This site on a DUF4595 domain-containing protein from Flavobacteriaceae poses a problem of mixed chemistry. A binder must cover a hydrophobic patch while also accommodating polar strands and side chains of both charges.

Target sequence: MKIVLRLFILTIIMTSCKSDFEKNHKDYKLVKEEGVFVEVFDATNVKLTRYTDNNTIYTKNTSFIYSYEHITKNNSKYYFKEDPSIDDWRHSWKFVSADSIDENTIQEVKIEIKEGLKAMIQYDPDYNQTVAQYSYVTKGELSAFNSISGIIENEKNVWMHPPRDKYFRILELNPFPYIQTPFEVGNTWKWNLEIGDSWADKRWLTWKGGIENKYVYEITDKKKIHTVFGTLECYTIDATATSRLGETKLTSFFNTEYGFIELLYTNIDGSKTKLQLDKVVKK

Starting minibinder, 65 residues: MTEAERVVDEEAKEILREHGRGDQEARESAQELVENAARDFGLTLEEAARLVYEALEKNGVKFKR

Backbone model:
Amino acid sequence: MKIVLRLFILTIIMTSCKSDFEKNHKDYKLVKEEGVFVEVFDATNVKLTRYTDNNTIYTKNTSFIYSYEHITKNNSKYYFKEDPSIDDWRHSWKFVSADSIDENTIQEVKIEIKEGLKAMIQYDPDYNQTVAQYSYVTKGELSAFNSISGIIENEKNVWMHPPRDKYFRILELNPFPYIQTPFEVGNTWKWNLEIGDSWADKRWLTWKGGIENKYVYEITDKKKIHTVFGTLECYTIDATATSRLGETKLTSFFNTEYGFIELLYTNIDGSKTKLQLDKVVKK
Amino acid sequence: MTEAERVVDEEAKEILREHGRGDQEARESAQELVENAARDFGLTLEEAARLVYEALEKNGVKFKR
Repeated sequence: MKIVLRLFILTIIMTSCKSDFEKNHKDYKLVKEEGVFVEVFDATNVKLTRYTDNNTIYTKNTSFIYSYEHITKNNSKYYFKEDPSIDDWRHSWKFVSADSIDENTIQEVKIEIKEGLKAMIQYDPDYNQTVAQYSYVTKGELSAFNSISGIIENEKNVWMHPPRDKYFRILELNPFPYIQTPFEVGNTWKWNLEIGDSWADKRWLTWKGGIENKYVYEITDKKKIHTVFGTLECYTIDATATSRLGETKLTSFFNTEYGFIELLYTNIDGSKTKLQLDKVVKK
Repeated sequence: MTEAERVVDEEAKEILREHGRGDQEARESAQELVENAARDFGLTLEEAARLVYEALEKNGVKFKR
């Protein structure tokens, strides 16, 4: 802390007068919570945007639009749609073959960066994530359902909760998208998560009792790739999650301007889920 | 017990089952429940938050400092 504070003070003095009007570089400290670096603010700071103001990628009023596909062990491709014949809302969905897509088939996941809620600050002053709304959009362009989730972005790390509703509940057992500084090939980091058994689903795996998922990440490559956004320098991140249930994997491509470009999950049952960033909309 | 109170209480129990006590994901689920309760039952966000956080505390979901 002393070295970091002294560096900040020295930097302000030696850089420019424009920097002298900026006070936010000392508004928080980073604290490591279960392997993830989070921002901790002074209790008098009640700004709705405090966990988003420091972001450079996942900024307020920005939406990130992903396509996805489910890939079985025999390389067959699927999507899903809601299944109203199932009473349990969390499980009320079914697979749809890529050859049988209709207007009600979920085709996109939209992540919209939102402000925090004033009411939440009152009851949970230690809330420490950028608020993200996940919307699940059909081929007919209807936002069929949505949920709230979180992103952590700061000078140390970028961490994202994957989609978690309906079909996407399979991803809870996988590593989450996560990159930590320094952004250099060979850098490694770890975190862990306790997961209850209500995430079980007979379509891939059932179990009893909680588990601890332990995650190991490495930046394994840095290369330019062609994307819908042009040729981008991306970091490749390989991650493994391990628990008493088995092993899952995530390969991610991360760019410092667009964030997580592509996510390839190897699921607990050996199937794969691929998400691809198709569009970013700034409002 | 109102319908809003009953639904929120059942969802608070599910949050405990999914995330255990005080993990990061419970915070995401709590905010989602606040927004859903406000929308579904015509509550203000302040009314929904009080209902949700009272239900979470009653059911043993706590957030660390």

The starting binder laid its second helix across the site, with its first and third helices making flanking contacts. All structures and binding outcomes here were computed, and none was measured. Each step was compared with its parent, the best design up to that point.

## Step 1: Position 25

Glu25→Asp performed about the same as the parent in silico and was not kept. On the binder's second helix, Glu25 had rested against target Leu193, near the like charge of target Glu172. In a shifted pose, aspartate hydrogen-bonded to target His161, and binder Glu28 gained a salt bridge to target Arg164. A negative charge still faced Glu172, however.

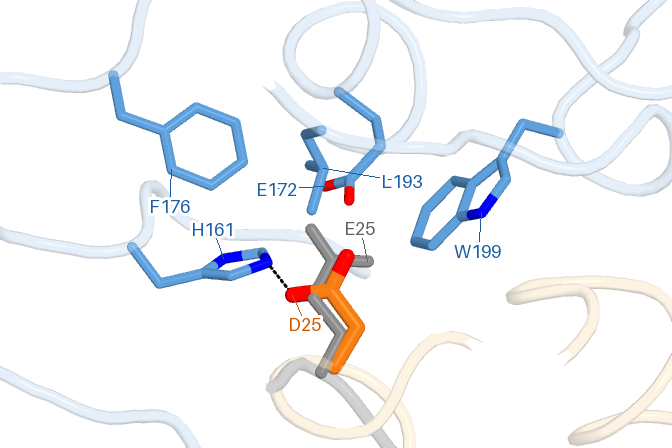
Glu25→Asp, with the old side chain gray, the new one orange, and target residues including His161, Glu172 and Leu193 blue. The close-ups each come from a single predicted structure, whose polar contacts are dashed; only those that persist from model to model count as bonds in the text.

## Step 2: Position 25

Glu25→Ser outperformed the parent in silico and was carried forward. Serine only grazed target His161, Arg164 and Glu172. The pose shifted and binder Glu28 paired with target Arg164, but aspartate had produced that pairing too. Relief of the repulsion from Glu172 was therefore the likelier cause.

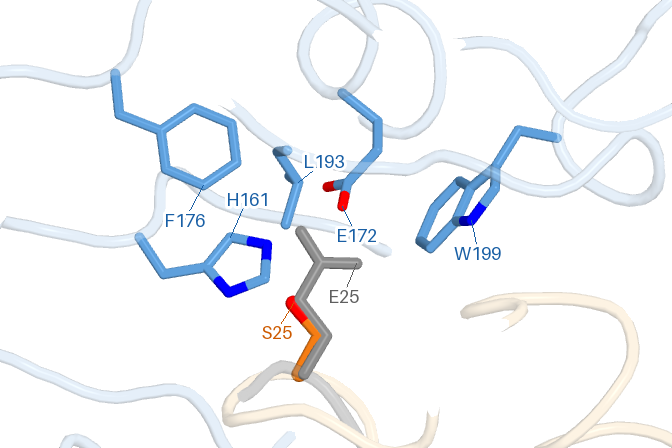
Glu25→Ser beside target His161, Glu172 and Leu193.

## Step 3: Position 46

Glu46→Val underperformed by a wide margin in silico and was dropped. The glutamate, on the binder's third helix, had scarcely reached target Ala119, and valine only brushed target Ala119, Gln122 and Tyr123. These marginal contacts did not explain the loss.

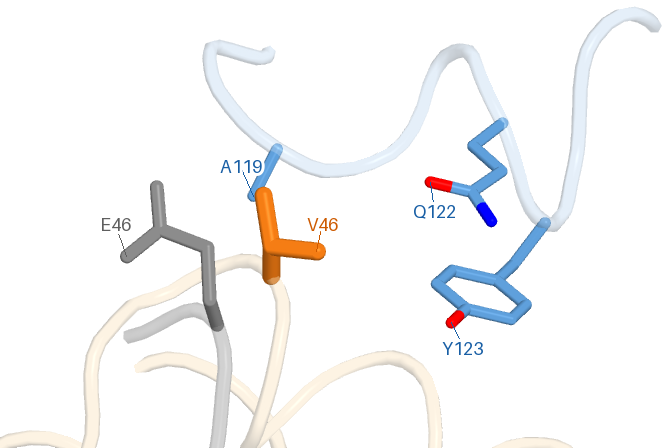
Glu46→Val near target Ala119, Gln122 and Tyr123.

## Step 4: Position 27

With Arg27→Lys, the design greatly underperformed its parent in silico. From the second helix, arginine had lain against target Asp124 and Tyr127 and formed a salt bridge with Asp124. Lysine contacted target Asp126 and Tyr127 without that bridge, and binder Lys64 lost its pairing with target Glu34. Positive charge alone was apparently insufficient, so the longer arginine stayed.

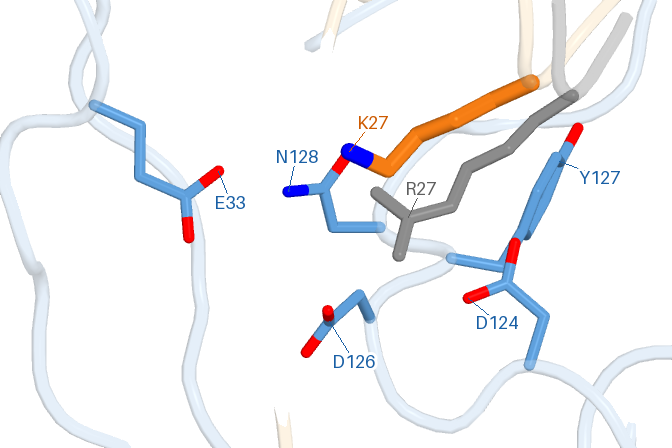
Arg27→Lys with target Asp124, Asp126 and Tyr127.

## Step 5: Position 46

Glu46→Met heavily underperformed in silico and was discarded. The complex could not be modelled reliably, leaving no contacts to compare with glutamate's faint touch on target Ala119. Since both branched and flexible hydrophobic replacements fared badly, this binder position may favor a polar or charged residue.

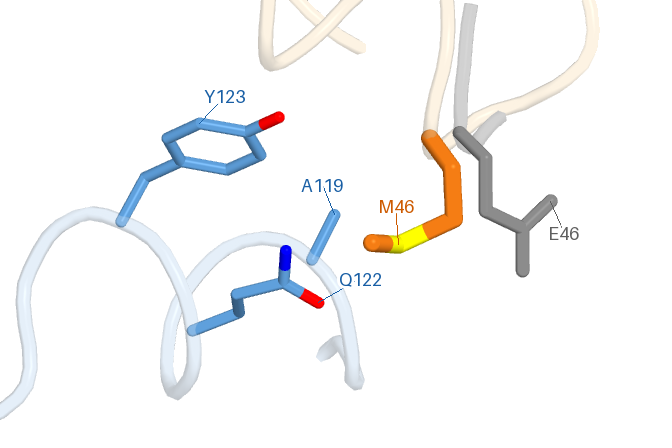
Glu46→Met with target Ala119, Gln122 and Tyr123.

## Step 6: Position 27

Arg27→Gln left the design far underperforming its parent in silico, and arginine was retained. No dependable pose emerged. Neutral glutamine cannot reproduce the salt bridge to target Asp124, so this result, like that of lysine, suggested a need for arginine's guanidinium group.

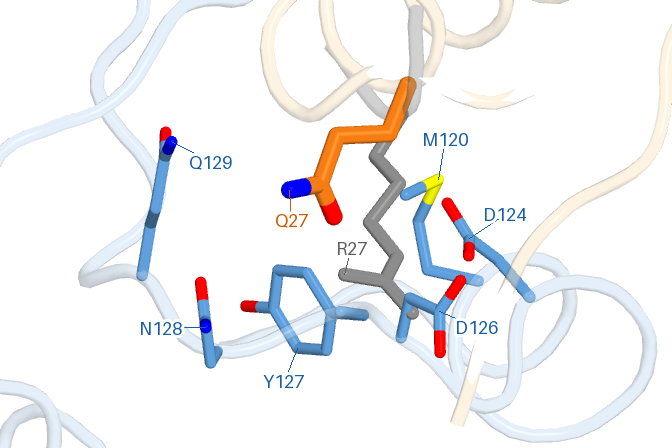
Arg27→Gln with target Asp124, Tyr127 and Gln129.

## Step 7: Positions 31, 49 and 53

Gln31→Tyr + Ala49→Phe + Tyr53→Met underperformed severely in silico and was rejected. Binder Gln31, on the second helix, had nestled among target Leu117, Met120, Tyr127, Val131 and Ile148. In a different pose, tyrosine kept Met120 and Tyr127 and hydrogen-bonded to target Asp124.

On the third helix, binder Phe49 kept target Ala119 but exchanged Tyr123 for Leu117 and Met120. Binder Met53 kept target Tyr123 but lost Met120 and Asp124. Added bulk may have displaced the helices, though no single substitution could be blamed.

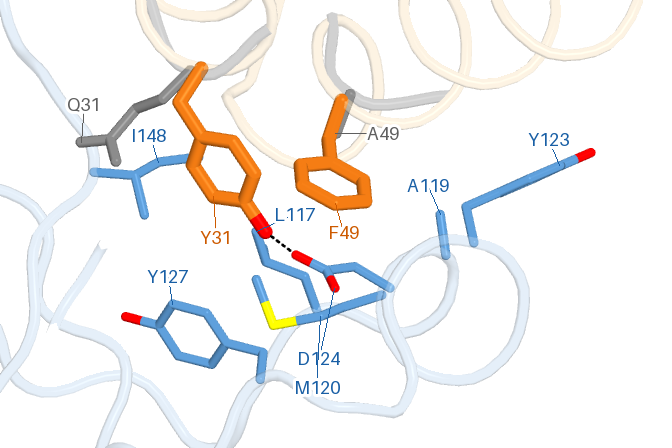
Gln31→Tyr + Ala49→Phe near target Leu117, Met120, Tyr123 and Tyr127, with the old binder laid onto the new pose.

## Step 8: Position 45

Leu45→Met underperformed the parent in silico and was set aside. The third-helix leucine had only skimmed target Leu117 and Ala119, whereas methionine settled against Leu117. Meanwhile binder Glu28 lost its hydrogen bond to the backbone of target Gly150, and binder Lys64 its salt bridge to target Glu34. Those losses may have outweighed the closer packing.

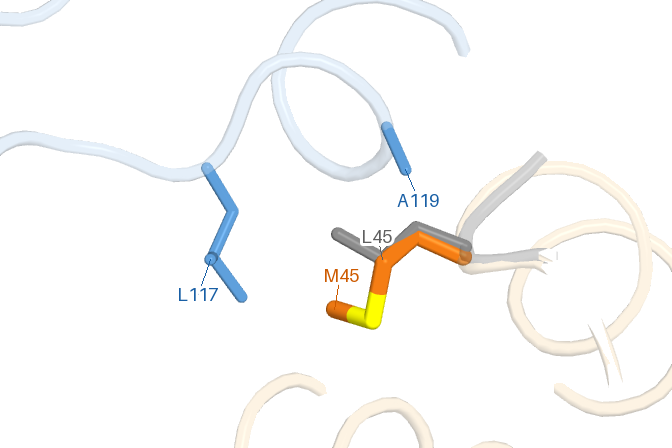
Leu45→Met beside target Leu117 and Ala119.

## Step 9: Position 28

Glu28→Ser outperformed by a wide margin in silico and gave the new parent. In the second helix, glutamate had hydrogen-bonded to target Gln129, Ser149, His161 and the Gly150 backbone, and paired with target Arg164. Serine kept the bond to Gln129 and the packing against Ser149 and His161, while its backbone bonded to Arg164. Binder His19 also gained contacts with target Glu172 and Leu193.

Stripping water from a carboxylate is costly, and glutamate's many bonds may not have repaid that cost.

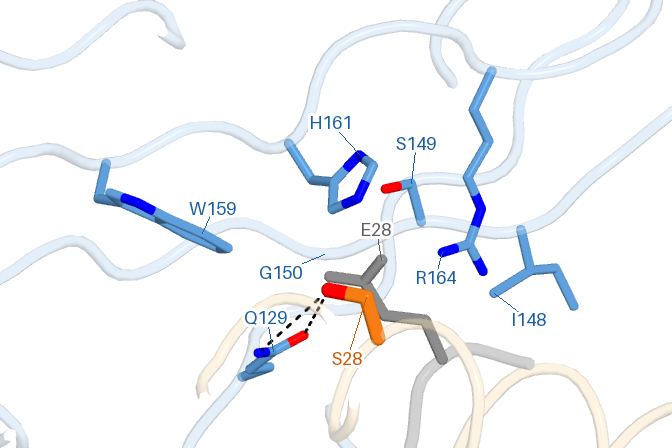
Glu28→Ser among target Gln129, Ser149, His161 and Arg164.

## Step 10: Positions 18, 20 and 35

Glu18→Leu + Gly20→Pro + Glu35→Ile outperformed the parent in silico, and all three were carried forward. On the first helix, binder Leu18 preserved glutamate's contacts with target Gly196 and Trp199 and added Ser198. In the following loop, glycine had hardly met target Glu194, whereas proline lay along Glu194, Ile195 and Gly196. On the second helix, binder Ile35 added target Val131 to the existing contacts with Leu117 and Ile148.

Broader nonpolar packing plausibly helped, even as binder His19 left target Glu172 and Leu193, but no substitution was tested alone.

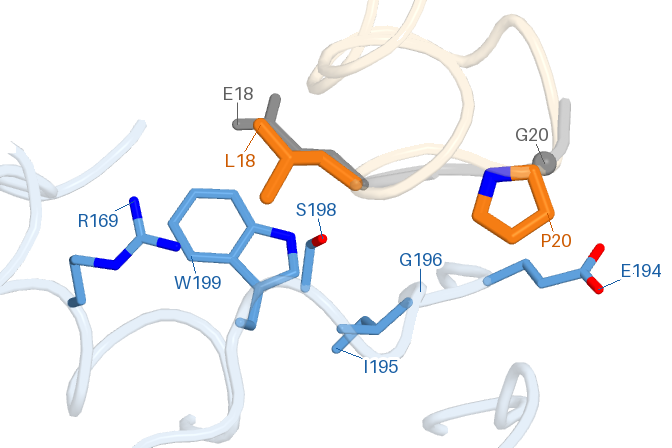
Glu18→Leu + Gly20→Pro beside target Glu194, Ile195, Gly196, Ser198 and Trp199.

## Step 11: Position 21

The Arg21→Gln variant greatly underperformed in silico and was not kept. From the binder's loop, arginine had formed salt bridges with target Glu34 and Glu194. Glutamine still leaned on Glu194 but offered neither acid a countercharge, which probably accounted for the decline.

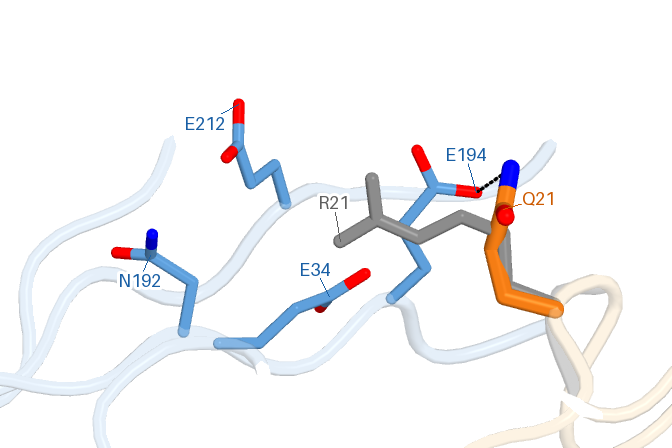
Arg21→Gln near target Glu34, Glu194 and Glu212.

## Step 12: Position 19

His19→Tyr came out roughly level in silico, leaving the parent unchanged. The loop histidine had rested on target Trp199. Tyrosine also reached target Leu193 and Ile195 and hydrogen-bonded to His161, Arg164 and Glu172. Binder Ser25, however, lost its own bonds to His161 and Glu172, so the new network may simply have replaced an existing one.

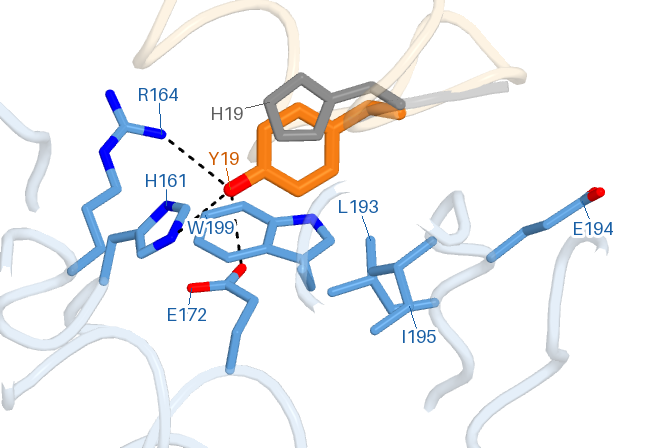
His19→Tyr among target His161, Arg164, Glu172 and Trp199.

## Step 13: Position 30

Ala30→Glu made little difference in silico and was not adopted. The second-helix alanine had made only glancing contact with target Met120. Glutamate approached the like charge of target Asp124, while binder Arg65 moved from target Asp126 to Tyr123. The contacts did not show why this was tolerated.

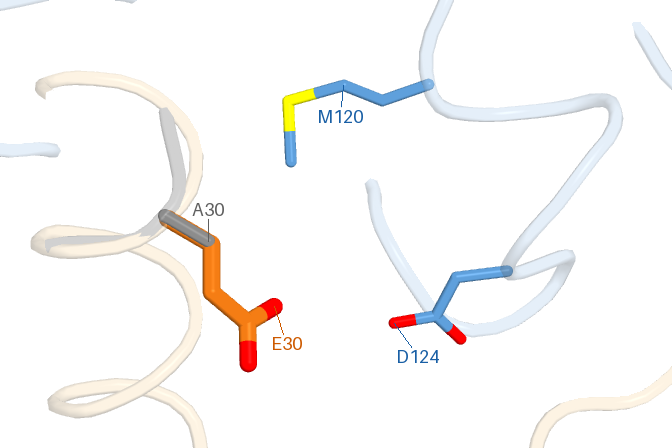
Ala30→Glu beside target Met120 and Asp124.

## Step 14: Position 32

Glu32→Tyr sharply underperformed the parent in silico and was dropped. From the second helix, glutamate had bonded to the backbone of target Ile148 and formed a salt bridge with target Arg164. Tyrosine lay against target Ser147 and Ile148 without either polar interaction, and binder Pro20, Gln24 and Ile35 each lost some packing. The ring apparently could not replace a well-matched carboxylate.

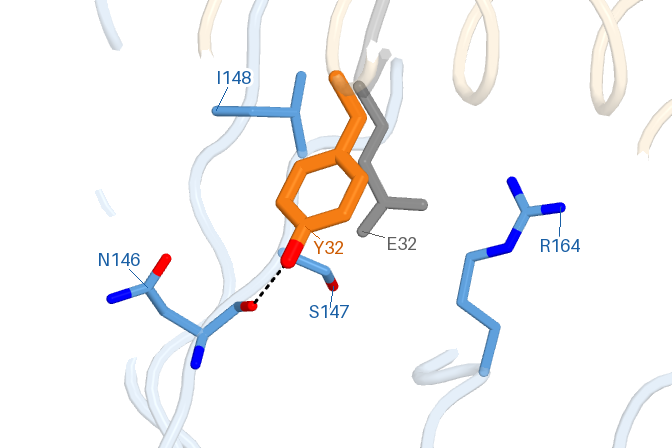
Glu32→Tyr near target Ser147, Ile148 and Arg164.

## Step 15: Position 45

Leu45→Glu roughly matched the parent in silico, so leucine stayed. Glutamate preserved leucine's contact with target Leu117, added Ala119, and hydrogen-bonded to the target backbone at Lys118 and Ala119. Binder Gln31 and Glu46 lost packing against target Ile148 and Ala119, respectively, perhaps offsetting those gains.

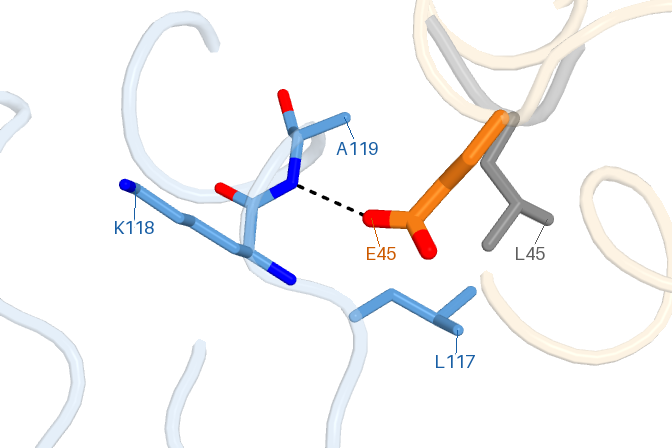
Leu45→Glu with target Leu117, Lys118 and Ala119.

## Step 16: Positions 24, 25 and 53

Gln24→Pro + Ser25→Asp + Tyr53→Phe underperformed heavily in silico and was rejected. Early in the second helix, proline gave up glutamine's side-chain hydrogen bonds to target Glu33 and Gln129 and its packing against Val38 and Ile152. Binder Asp25 replaced a hydrogen bond to target Glu172 with a like charge. Binder Phe53 kept tyrosine's packing partners, while binder Glu32 lost its bridge to target Arg164. The contacts pointed toward positions 24 and 25, but the effects were not separated.

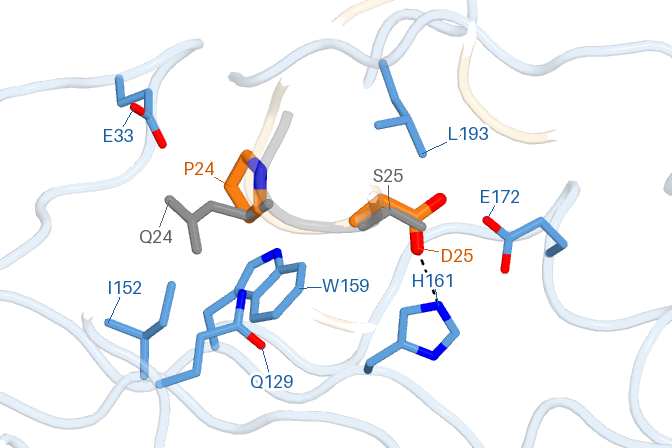
Gln24→Pro + Ser25→Asp among target Glu33, Gln129, Trp159, His161 and Glu172.

## The resulting design

The best design came from step 10 and far outperformed the start in silico. It carried Glu18→Leu + Gly20→Pro + Glu25→Ser + Glu28→Ser + Glu35→Ile, and its interface was predicted with confidence.

Final sequence: MTEAERVVDEEAKEILRLHPRGDQSARSSAQELVINAARDFGLTLEEAARLVYEALEKNGVKFKR

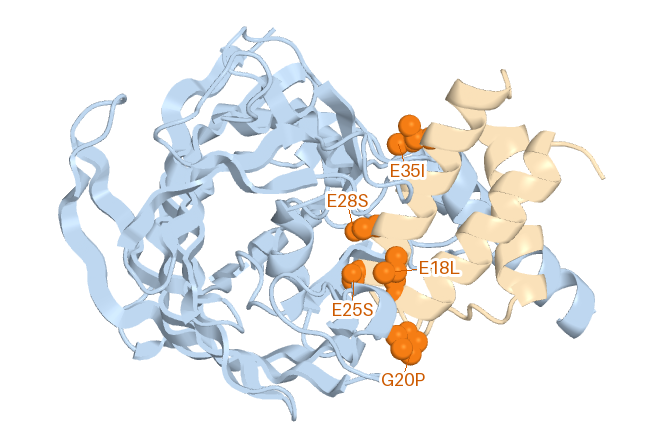
The final complex, with the target pale blue, the binder pale orange, and side chains that differ from the start as orange spheres.

## What the predictions favor

The predictions favored small, neutral polar side chains at binder positions 25 and 28, near target His161 and Glu172. They also favored keeping well-paired charges: binder Arg21 with target Glu34 and Glu194, binder Arg27 with target Glu33 and Asp124, and binder Glu32 with target Arg164.

Nonpolar Leu18, Pro20 and Ile35 in the binder were favored as a set. Binder Gln24, Gln31, Ala49 and Tyr53 also carried the modelled interface, although they were changed only in combinations. Binder positions 19, 30 and 45 tolerated tyrosine, glutamate and glutamate, respectively, without benefit.

The predictions argued against an acid at binder position 25, glutamate at 28, replacing arginine at 21 or 27, tyrosine at 32, methionine at 45, and valine or methionine at 46. Overall, predicted binding seemed to depend more on matching each side chain's size and charge to its surroundings than on adding contacts.